# Side-chain swaps in a minibinder against an archaeal phosphatase

The target is a dual specificity protein phosphatase family protein from a Candidatus Bathyarchaeota archaeon.

Target sequence: METFDLVVGGIHARITKTKAMLGLCPNFNKIDENLWVGGINNPKLLAEQNFKVVVDLRETEDSDYQNFLRNHGVEYVNFKIPDRYGAPPKILAQIVALINEKVGQNQKVIVHCNLGRGRSALTIAAYLVSRGMTPEEALETVKKGRSVTYLNRRQMQSLIKFAEWFQRRPTMKREKTPVV

Starting minibinder, 94 residues: QPPPKLSPAAQELLRSWMRLLRNPRRRNRRRRRRRDEEDDDDDDDDDDDDEKENRLIRQLMRAMADSNAGGGGGSSSNAAFEAFLREAERELEQ

A model of the two together, with the target as the first chain:
């Protein structure tokens, strides 16, 4: 079943990306309050939908895309994640911190890559883990919001490693509990 | 007046785009040569092919804009592209 979901979902995701780049449909889904996941969209649609922050995970530079967004009052931030790969826990933590900041300011945020299947889904799942979900619960939540979601083995391992790393962070509130 | 149609250039670009999407060997041939580990077989692995695809789509965007400017009826040109993309999706899922 893994191969079937990979192939059928992959074709559907590429058709949707093509339509979205042509401006014929959106290529994003809501996951949480002010937080959206997707692939490439026409930047005019992103501005029209009142996104305030675009977090782009692609390695490829897209100057026209960046310039259009910035010229229309949309903040553009790029965290380059190699295709096929996850990200180190510290990189995911940086993106999660940015998401927390912007969502906390009531700004509408989209996190996207090329197809919106792997890298962006991993990043949103990492955010959900930081909010208390297990990796499995986080991935299921993203899949429910965006059905083409598919994390490969490296990306799933990246999410699990982030969850373990996040639990070990010394910023947990327990360190403030006084002792006898 | 005849109904709006996709230009010959747009039709050729769409056919090229379909050929790129339909070619399963672009993934299998590269993965087969590098099959030391199972995770090398992921569909997300084809950055060079993704860039070719995105260039084709940008050419389609230009062709669509040219059709809308010449015809004065943007919604009719969009409908033609949407109809083609619906048919392409049906064919690719077979």
């Amino acid at each position: 079943m893994e191969t079937f979901d990979l192939v059928v979902g992959g074709i559907h995701a590429r058709i949707t990306k093509t339509k979205a780049m042509l401006g014929l449909c959106p290529n994003f889904n809501k996951i949480d309050e002010n937080l959206w996941v997707g692939g490439i969209n026409n930047p005019k649609l992103l501005a029209e939908q009142n996104f305030k922050v675009v977090v782009d995970l692609r390695e490829t530079e897209d100057s026209d895309y960046q310039n259009f967004l910035r010229n229309h009052g949309v903040e553009y931030v790029n965290f380059k994640i190699p295709d096929r790969y996850g990200a180190p826990p510290k990189i995911l933590a940086q993106i999660v911190a940015l998401i927390n900041e912007k969502v906390g300011q009531n700004q509408k945020v989209i996190v996207h890559c090329n197809l919106g299947r792997g890298r962006s889904a991993l990043t949103i799942a990492a955010y959900l883990v930081s909010r208390g979900m297990t990796p499995e619960e986080a991935l299921e939540t993203v899949k429910k919001g965006r059905s083409v979601t598919y994390l490969n083995r490296r990306q799933m391992q990246s999410l699990i490693k982030f969850a373990e790393w996040f639990q070990r962070r010394p910023t947990m509130k327990r360190e403030k509990t006084p002792v006898v | 007046q005849p109904p709006p149609k996709l230009s010959p250039a747009a039709q050729e670009l769409l056919r090229s785009w379909m050929r790129l999407l339909r070619n399963p060997r672009r993934r299998n041939r590269r993965r087969r040569r590098r099959r030391d580990e199972e995770d090398d077989d992921d569909d997300d692995d084809d950055d060079d092919d993704d860039e070719k695809e995105n260039r084709l789509i940008r050419q389609l965007m230009r062709a669509m804009a040219d059709s809308n400017a010449g015809g004065g009826g943007g919604s009719s040109s969009n409908a033609a592209f949407e109809a083609f993309l619906r048919e392409a999706e049906r064919e690719l899922e077979q």

The binder's three helices meet a helical stretch near the target's N-terminus, which presents nonpolar I11, I15, M21 and L22 beside basic R14, K17 and K19, with L24 just beyond. An acidic binder loop approaches target loops nearby. All structures and effects on binding are computed, not measured.

## R29L, D39I and N54D

This variant's predicted grip on the target is tighter than before. Binder D54 trades asparagine's hydrogen bonds to target K17 and N114, and its contact with M21, for a salt bridge with K17. Binder L29 finds target V7, while I39 makes no lasting contact. Both the charge pair and the nonpolar contact plausibly help, though the pose also shifts. All three swaps are carried forward.

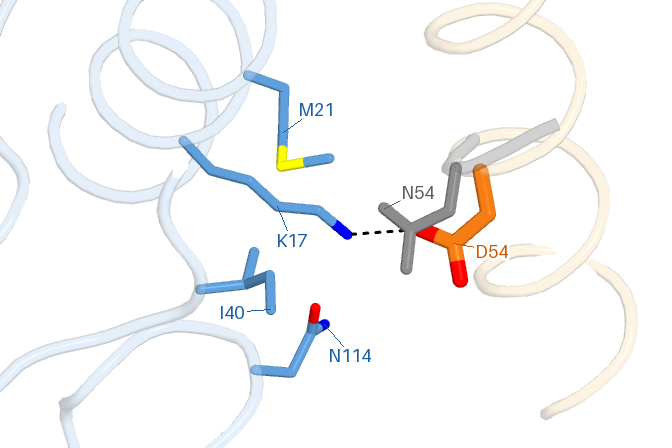
N54D near target K17, M21, I40 and N114, with the old side chain gray, the new one orange and target residues blue. Only one of the repeated predictions is pictured each time, with dashes for its possible hydrogen bonds; the text goes by what most predictions agree on, which may be fewer bonds.

## E38I, L60K and M61N

Introduced together, these swaps are a large predicted setback, leaving no reliable pose. Binder M61 had rested against target M21 and L22, and L60 had grazed T18 and L22, so polar replacements probably suit this greasy patch poorly. The variant is dropped.

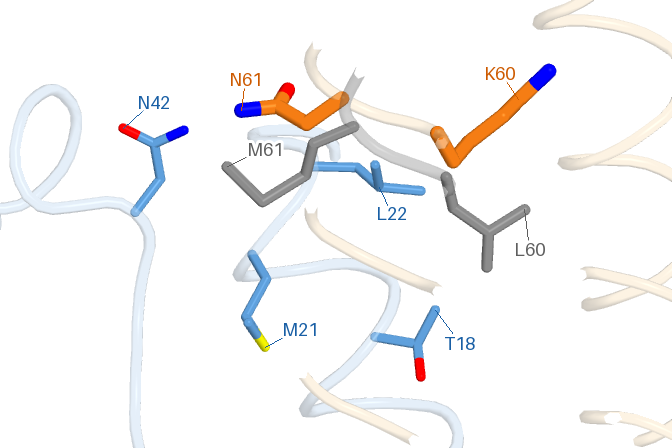
M61N and L60K near target T18, M21, L22 and N42.

## L29I, D54Q and L85T

Against the best design so far, the computed outcome is a heavy loss. The pose shifts, binder I29 loses target V7, neutral Q54 gives up the salt bridge to target K17, and the shorter T85 hardly reaches target K19. Any of these could contribute, and none is kept.

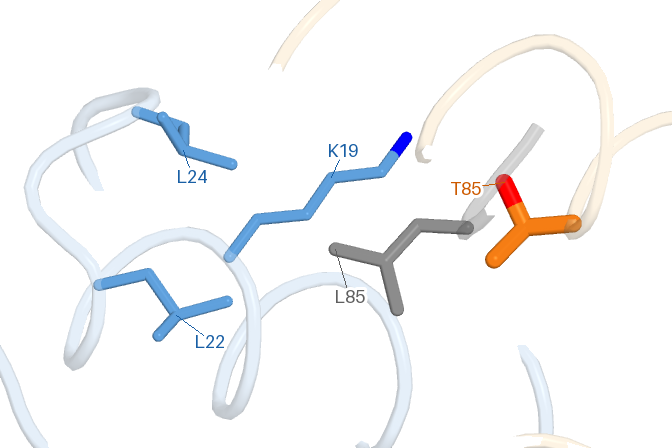
L85T near target K19, L22 and L24.

## L21F and E93R

With this pair, the modelled hold loosens sharply and the pose becomes uncertain. Binder L21 had lain against target R14, where a ring may be too bulky, and arginine replaces the binder glutamate that hydrogen-bonded to target H12. Both are discarded.

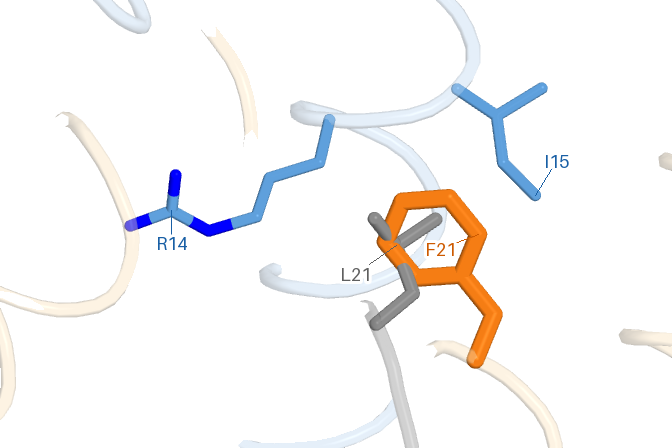
L21F, overlaid on the earlier pose, near target R14 and I15.

## E38D, N78P and E82L

These swaps severely impair predicted binding, and no dependable pose emerges. Binder N78 and E82 had both touched target L24. Proline lacks a backbone amide hydrogen and may disturb the third helix there. The variant is set aside.

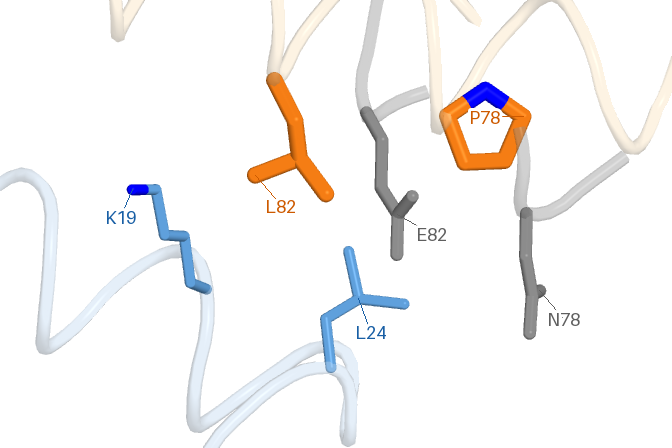
E82L and N78P near target K19 and L24.

## D49N, F81Y and E82L

This variant is predicted to outbind the best design so far. In a shifted pose, binder Y81 settles against target L22, which phenylalanine only brushed, and L82 touches target K19 as well as L24. Binder N49 makes no stable contact. Fuller nonpolar packing is a likely reason, and E82L alone seems unlikely to explain the previous loss. All three are carried forward.

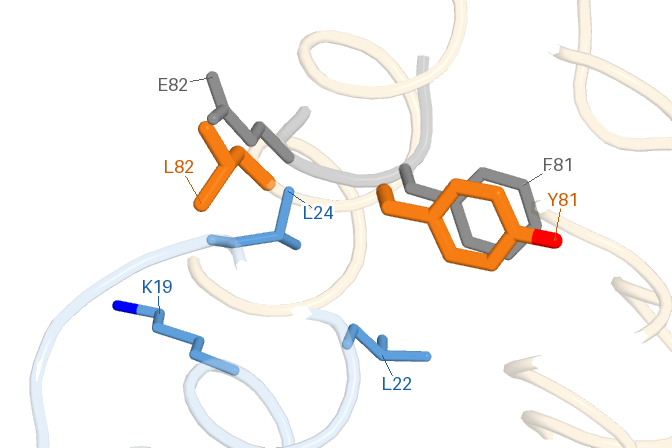
E82L and F81Y near target K19, L22 and L24.

## P24N and N78K

The modelled grip is tighter with these swaps. Binder N24 reaches target R14, where proline made no steady contact, and K78 keeps the contact with target L24. The pose shifts, bringing binder N28 against target L6 and V7. Removing proline may let the first helix seat better, though neither swap is tested alone. Both are kept.

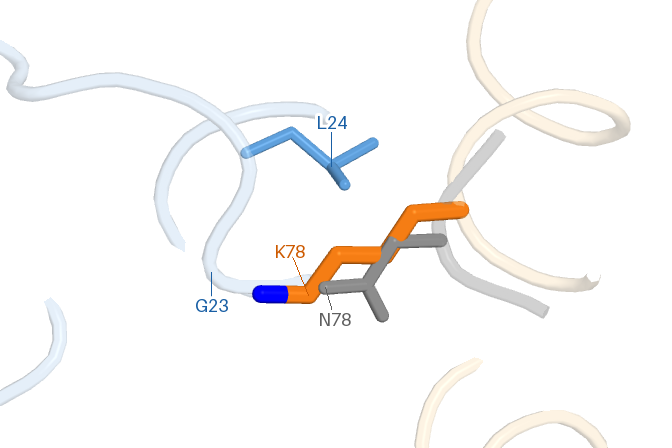
N78K near target G23 and L24.

## E53L, M64R and G74S

For predicted binding, this set is a major setback, with no trustworthy pose. Leucine cannot replace binder E53's salt bridges to target R14 and K17, and arginine brings charge to where binder M64 met target L22. Either could be costly, and the variant is dropped.

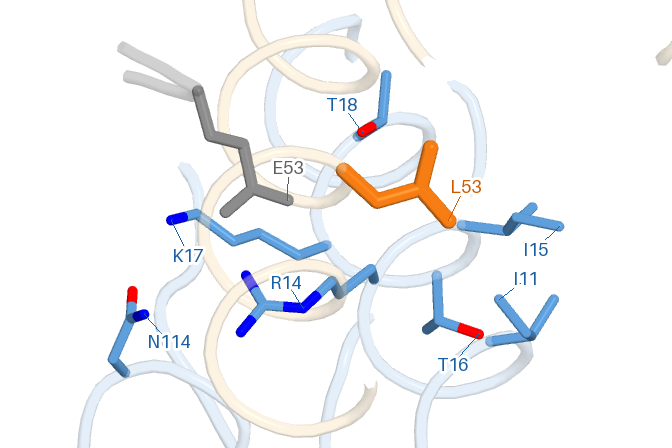
E53L, overlaid on the earlier pose, near target R14, K17, T18 and N114.

## W17Y, R25I and I57Y

The computed outcome is a large loss, and the binder's placement is unresolved. Binder W17 had touched target I15 and hydrogen-bonded to T18, binder R25 had met target I11, and binder I57 had fitted against target K17, T18 and M21. Tyrosines may match these shapes poorly. None is retained.

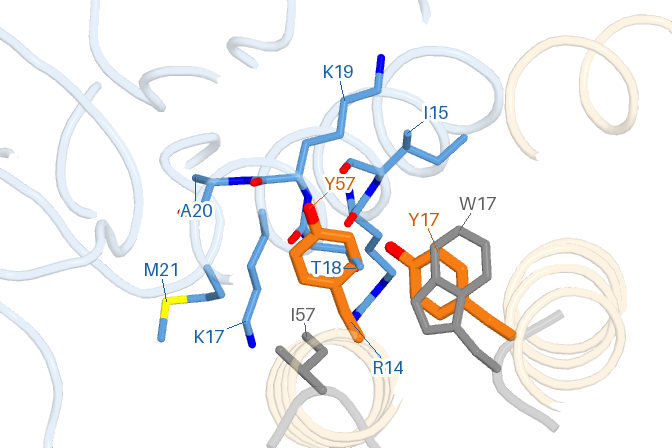
I57Y and W17Y, overlaid on the earlier pose, near target I15, K17, T18 and M21.

## L21F, K78H and L92F

Here the predicted hold loosens greatly, leaving no credible pose. Rings replace binder side chains that lay against target R14 and I15 (L21), L24 (K78) and I11 (L92). Crowding is plausible, particularly as L21F again accompanies a loss. The variant is rejected.

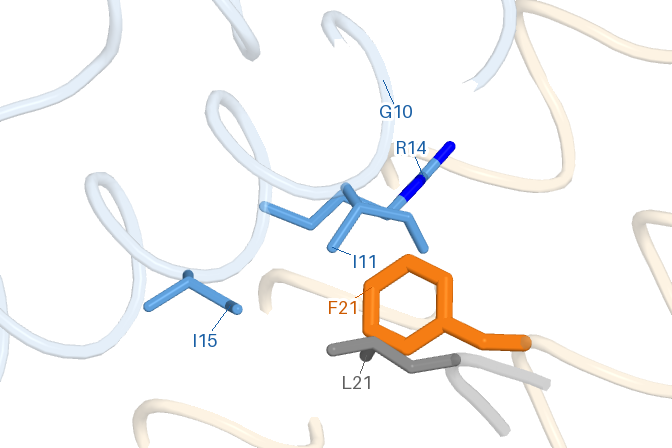
L21F, overlaid on the earlier pose, near target G10, I11, R14 and I15.

## I39M, E53M and L92A

This combination badly impairs modelled binding. Binder M53 only grazes target R14, forfeiting the salt bridges to R14 and K17. Binder A92 still touches target I11, and M39 has no regular partner. The missing charge is the likeliest cause, and the swaps are discarded.

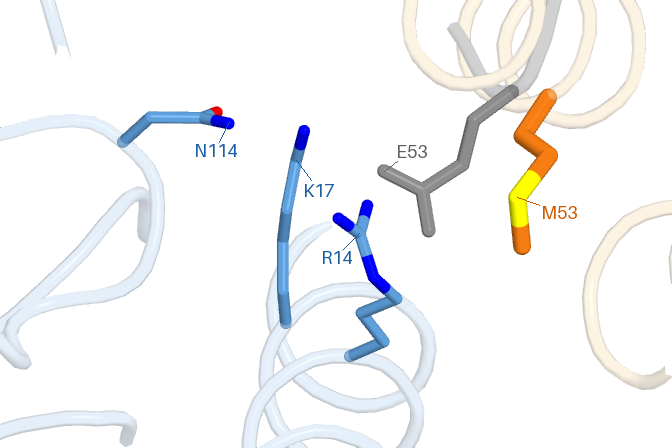
E53M near target R14, K17 and N114.

## R31Y, D44E and E93S

This variant roughly matches the best design so far in predicted binding. Binder Y31 leaves the like-charged target R84 for L6 and Y150, and E44 preserves the salt bridge to R84. Binder S93, however, loses the hydrogen bond to target H12 and most contact with V8 and I11. These effects may cancel, and the variant is not adopted.

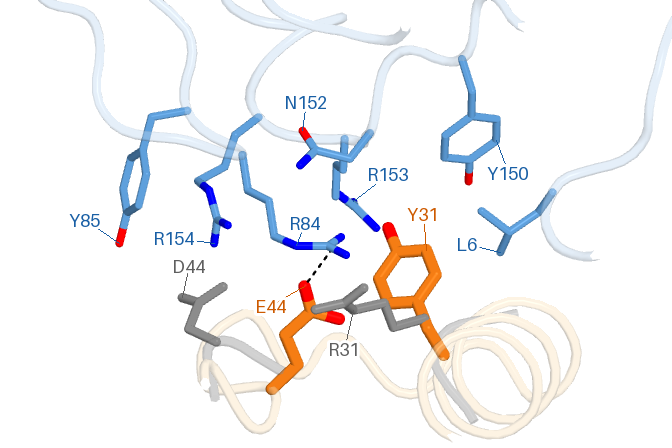
R31Y and D44E near target L6, R84 and Y150.

## N24E, N28Y and L60M

The predicted grip is essentially no tighter or looser than before. Binder E24 adds a salt bridge to target R14, and Y28 hydrogen-bonds to R14 while lying along V7, G10 and I11. Binder M60 stays peripheral. Contacts lost elsewhere, including binder E89's hydrogen bond to target H12, may offset the additions. The best design so far stands.

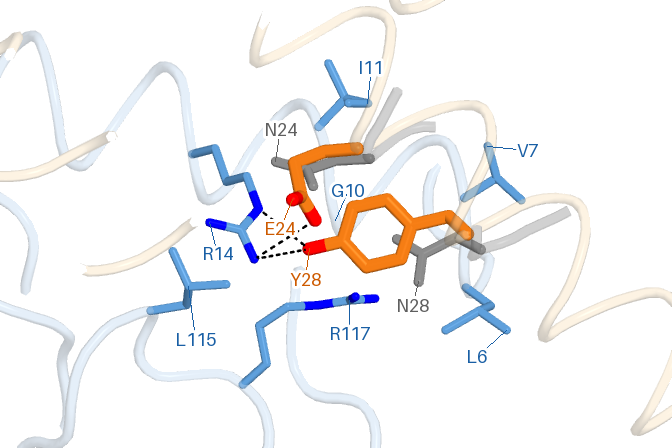
N28Y and N24E near target L6, V7, G10, I11 and R14.

## D50N, E53Y and L60V

Together, these swaps are a large setback for computed binding. Binder N50 hydrogen-bonds to target R14, D83 and N114, Y53 leans on R14, and V60 touches target L22. Yet positions 50 and 53 both lose their salt bridges, for which neutral contacts apparently do not compensate. None is kept.

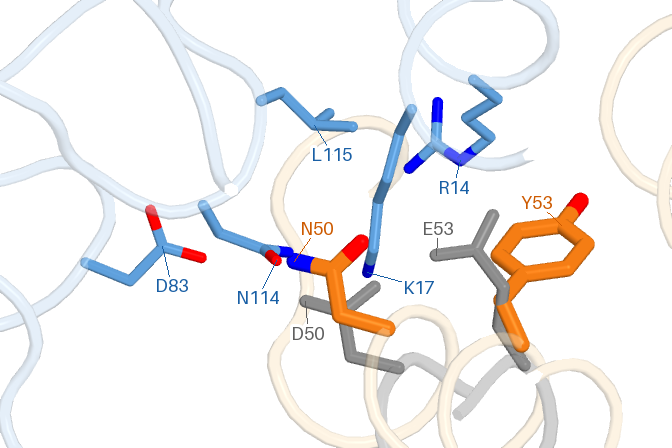
D50N and E53Y near target R14, K17, D83 and N114.

## L21E, R35K and M64Y

The predicted outcome is a steep loss, without a reliable pose. Glutamate puts charge beside target I15, lysine may miss binder R35's hydrogen bond to target Y150, and tyrosine is stiffer than the methionine that met target L22. Their shares are unknown, and the variant is dropped.

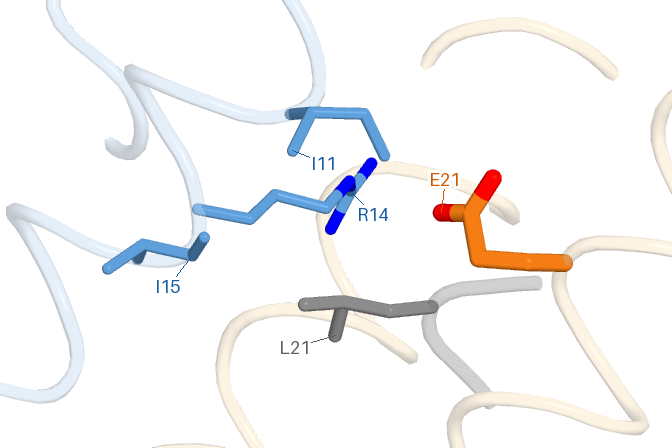
L21E, overlaid on the earlier pose, near target I11, R14 and I15.

## W17S, I57T and L60V

With these swaps, the modelled hold weakens drastically and no pose is convincing. Smaller, polar side chains at binder positions 17 and 57 probably leave gaps over target I15, T18 and M21. The variant is set aside.

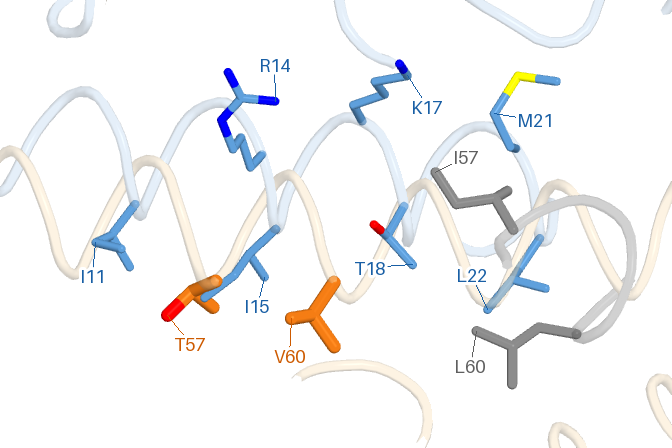
I57T and L60V, overlaid on the earlier pose, near target K17, T18, M21 and L22.

## I39T, E53S and I57Q

This variant is predicted to fall far below the best design so far, and its pose is uncertain. Binder I39 had only skimmed target R153, so the likelier costs are losing binder E53's charge beside target R14 and K17 and making position 57 polar beside target M21. It is discarded.

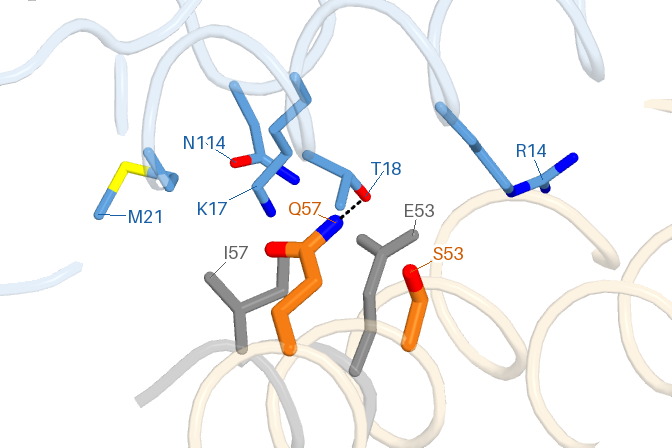
I57Q and E53S near target R14, K17, T18, M21 and N114.

## The final design and what the target favors

The best design overall carries P24N, R29L, D39I, D49N, N54D, N78K, F81Y and E82L. It is predicted to bind far better than the start, with a confidently modelled interface.

Final sequence: QPPPKLSPAAQELLRSWMRLLRNNRRRNLRRRRRRDEEIDDDDDDDDDNDEKEDRLIRQLMRAMADSNAGGGGGSSSKAAYLAFLREAERELEQ

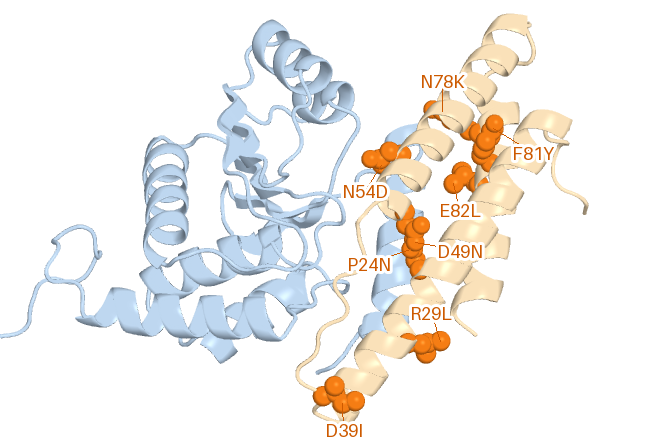
The final complex, with the target pale blue, the binder pale orange and side chains that differ from the start as orange spheres.

Because swaps always come in groups, preferences at single positions are inferences. The predictions favor acidic side chains at binder positions 50, 53 and 54, facing target R14 and K17. Every variant that removes one of these charges fares far worse, though an extra acid at position 24 brings no net gain in its variant.

Beside these charges, the predictions favor well-fitted hydrophobic side chains: binder W17 and L21 over target I15, binder I57, M61 and M64 along target T18, M21 and L22, and binder L85 against target K19. At the edges, the improved designs place binder L29 against target V7 and binder K78 and L82 against target L24, while binder E89 pairs with target H12 and K19.

The changes to avoid, by these predictions, are neutralizing the acidic cluster, putting polar or charged groups into the hydrophobic patch, replacing its aliphatic side chains with rings, shrinking binder W17 and, more tentatively, placing proline in a contacting helix.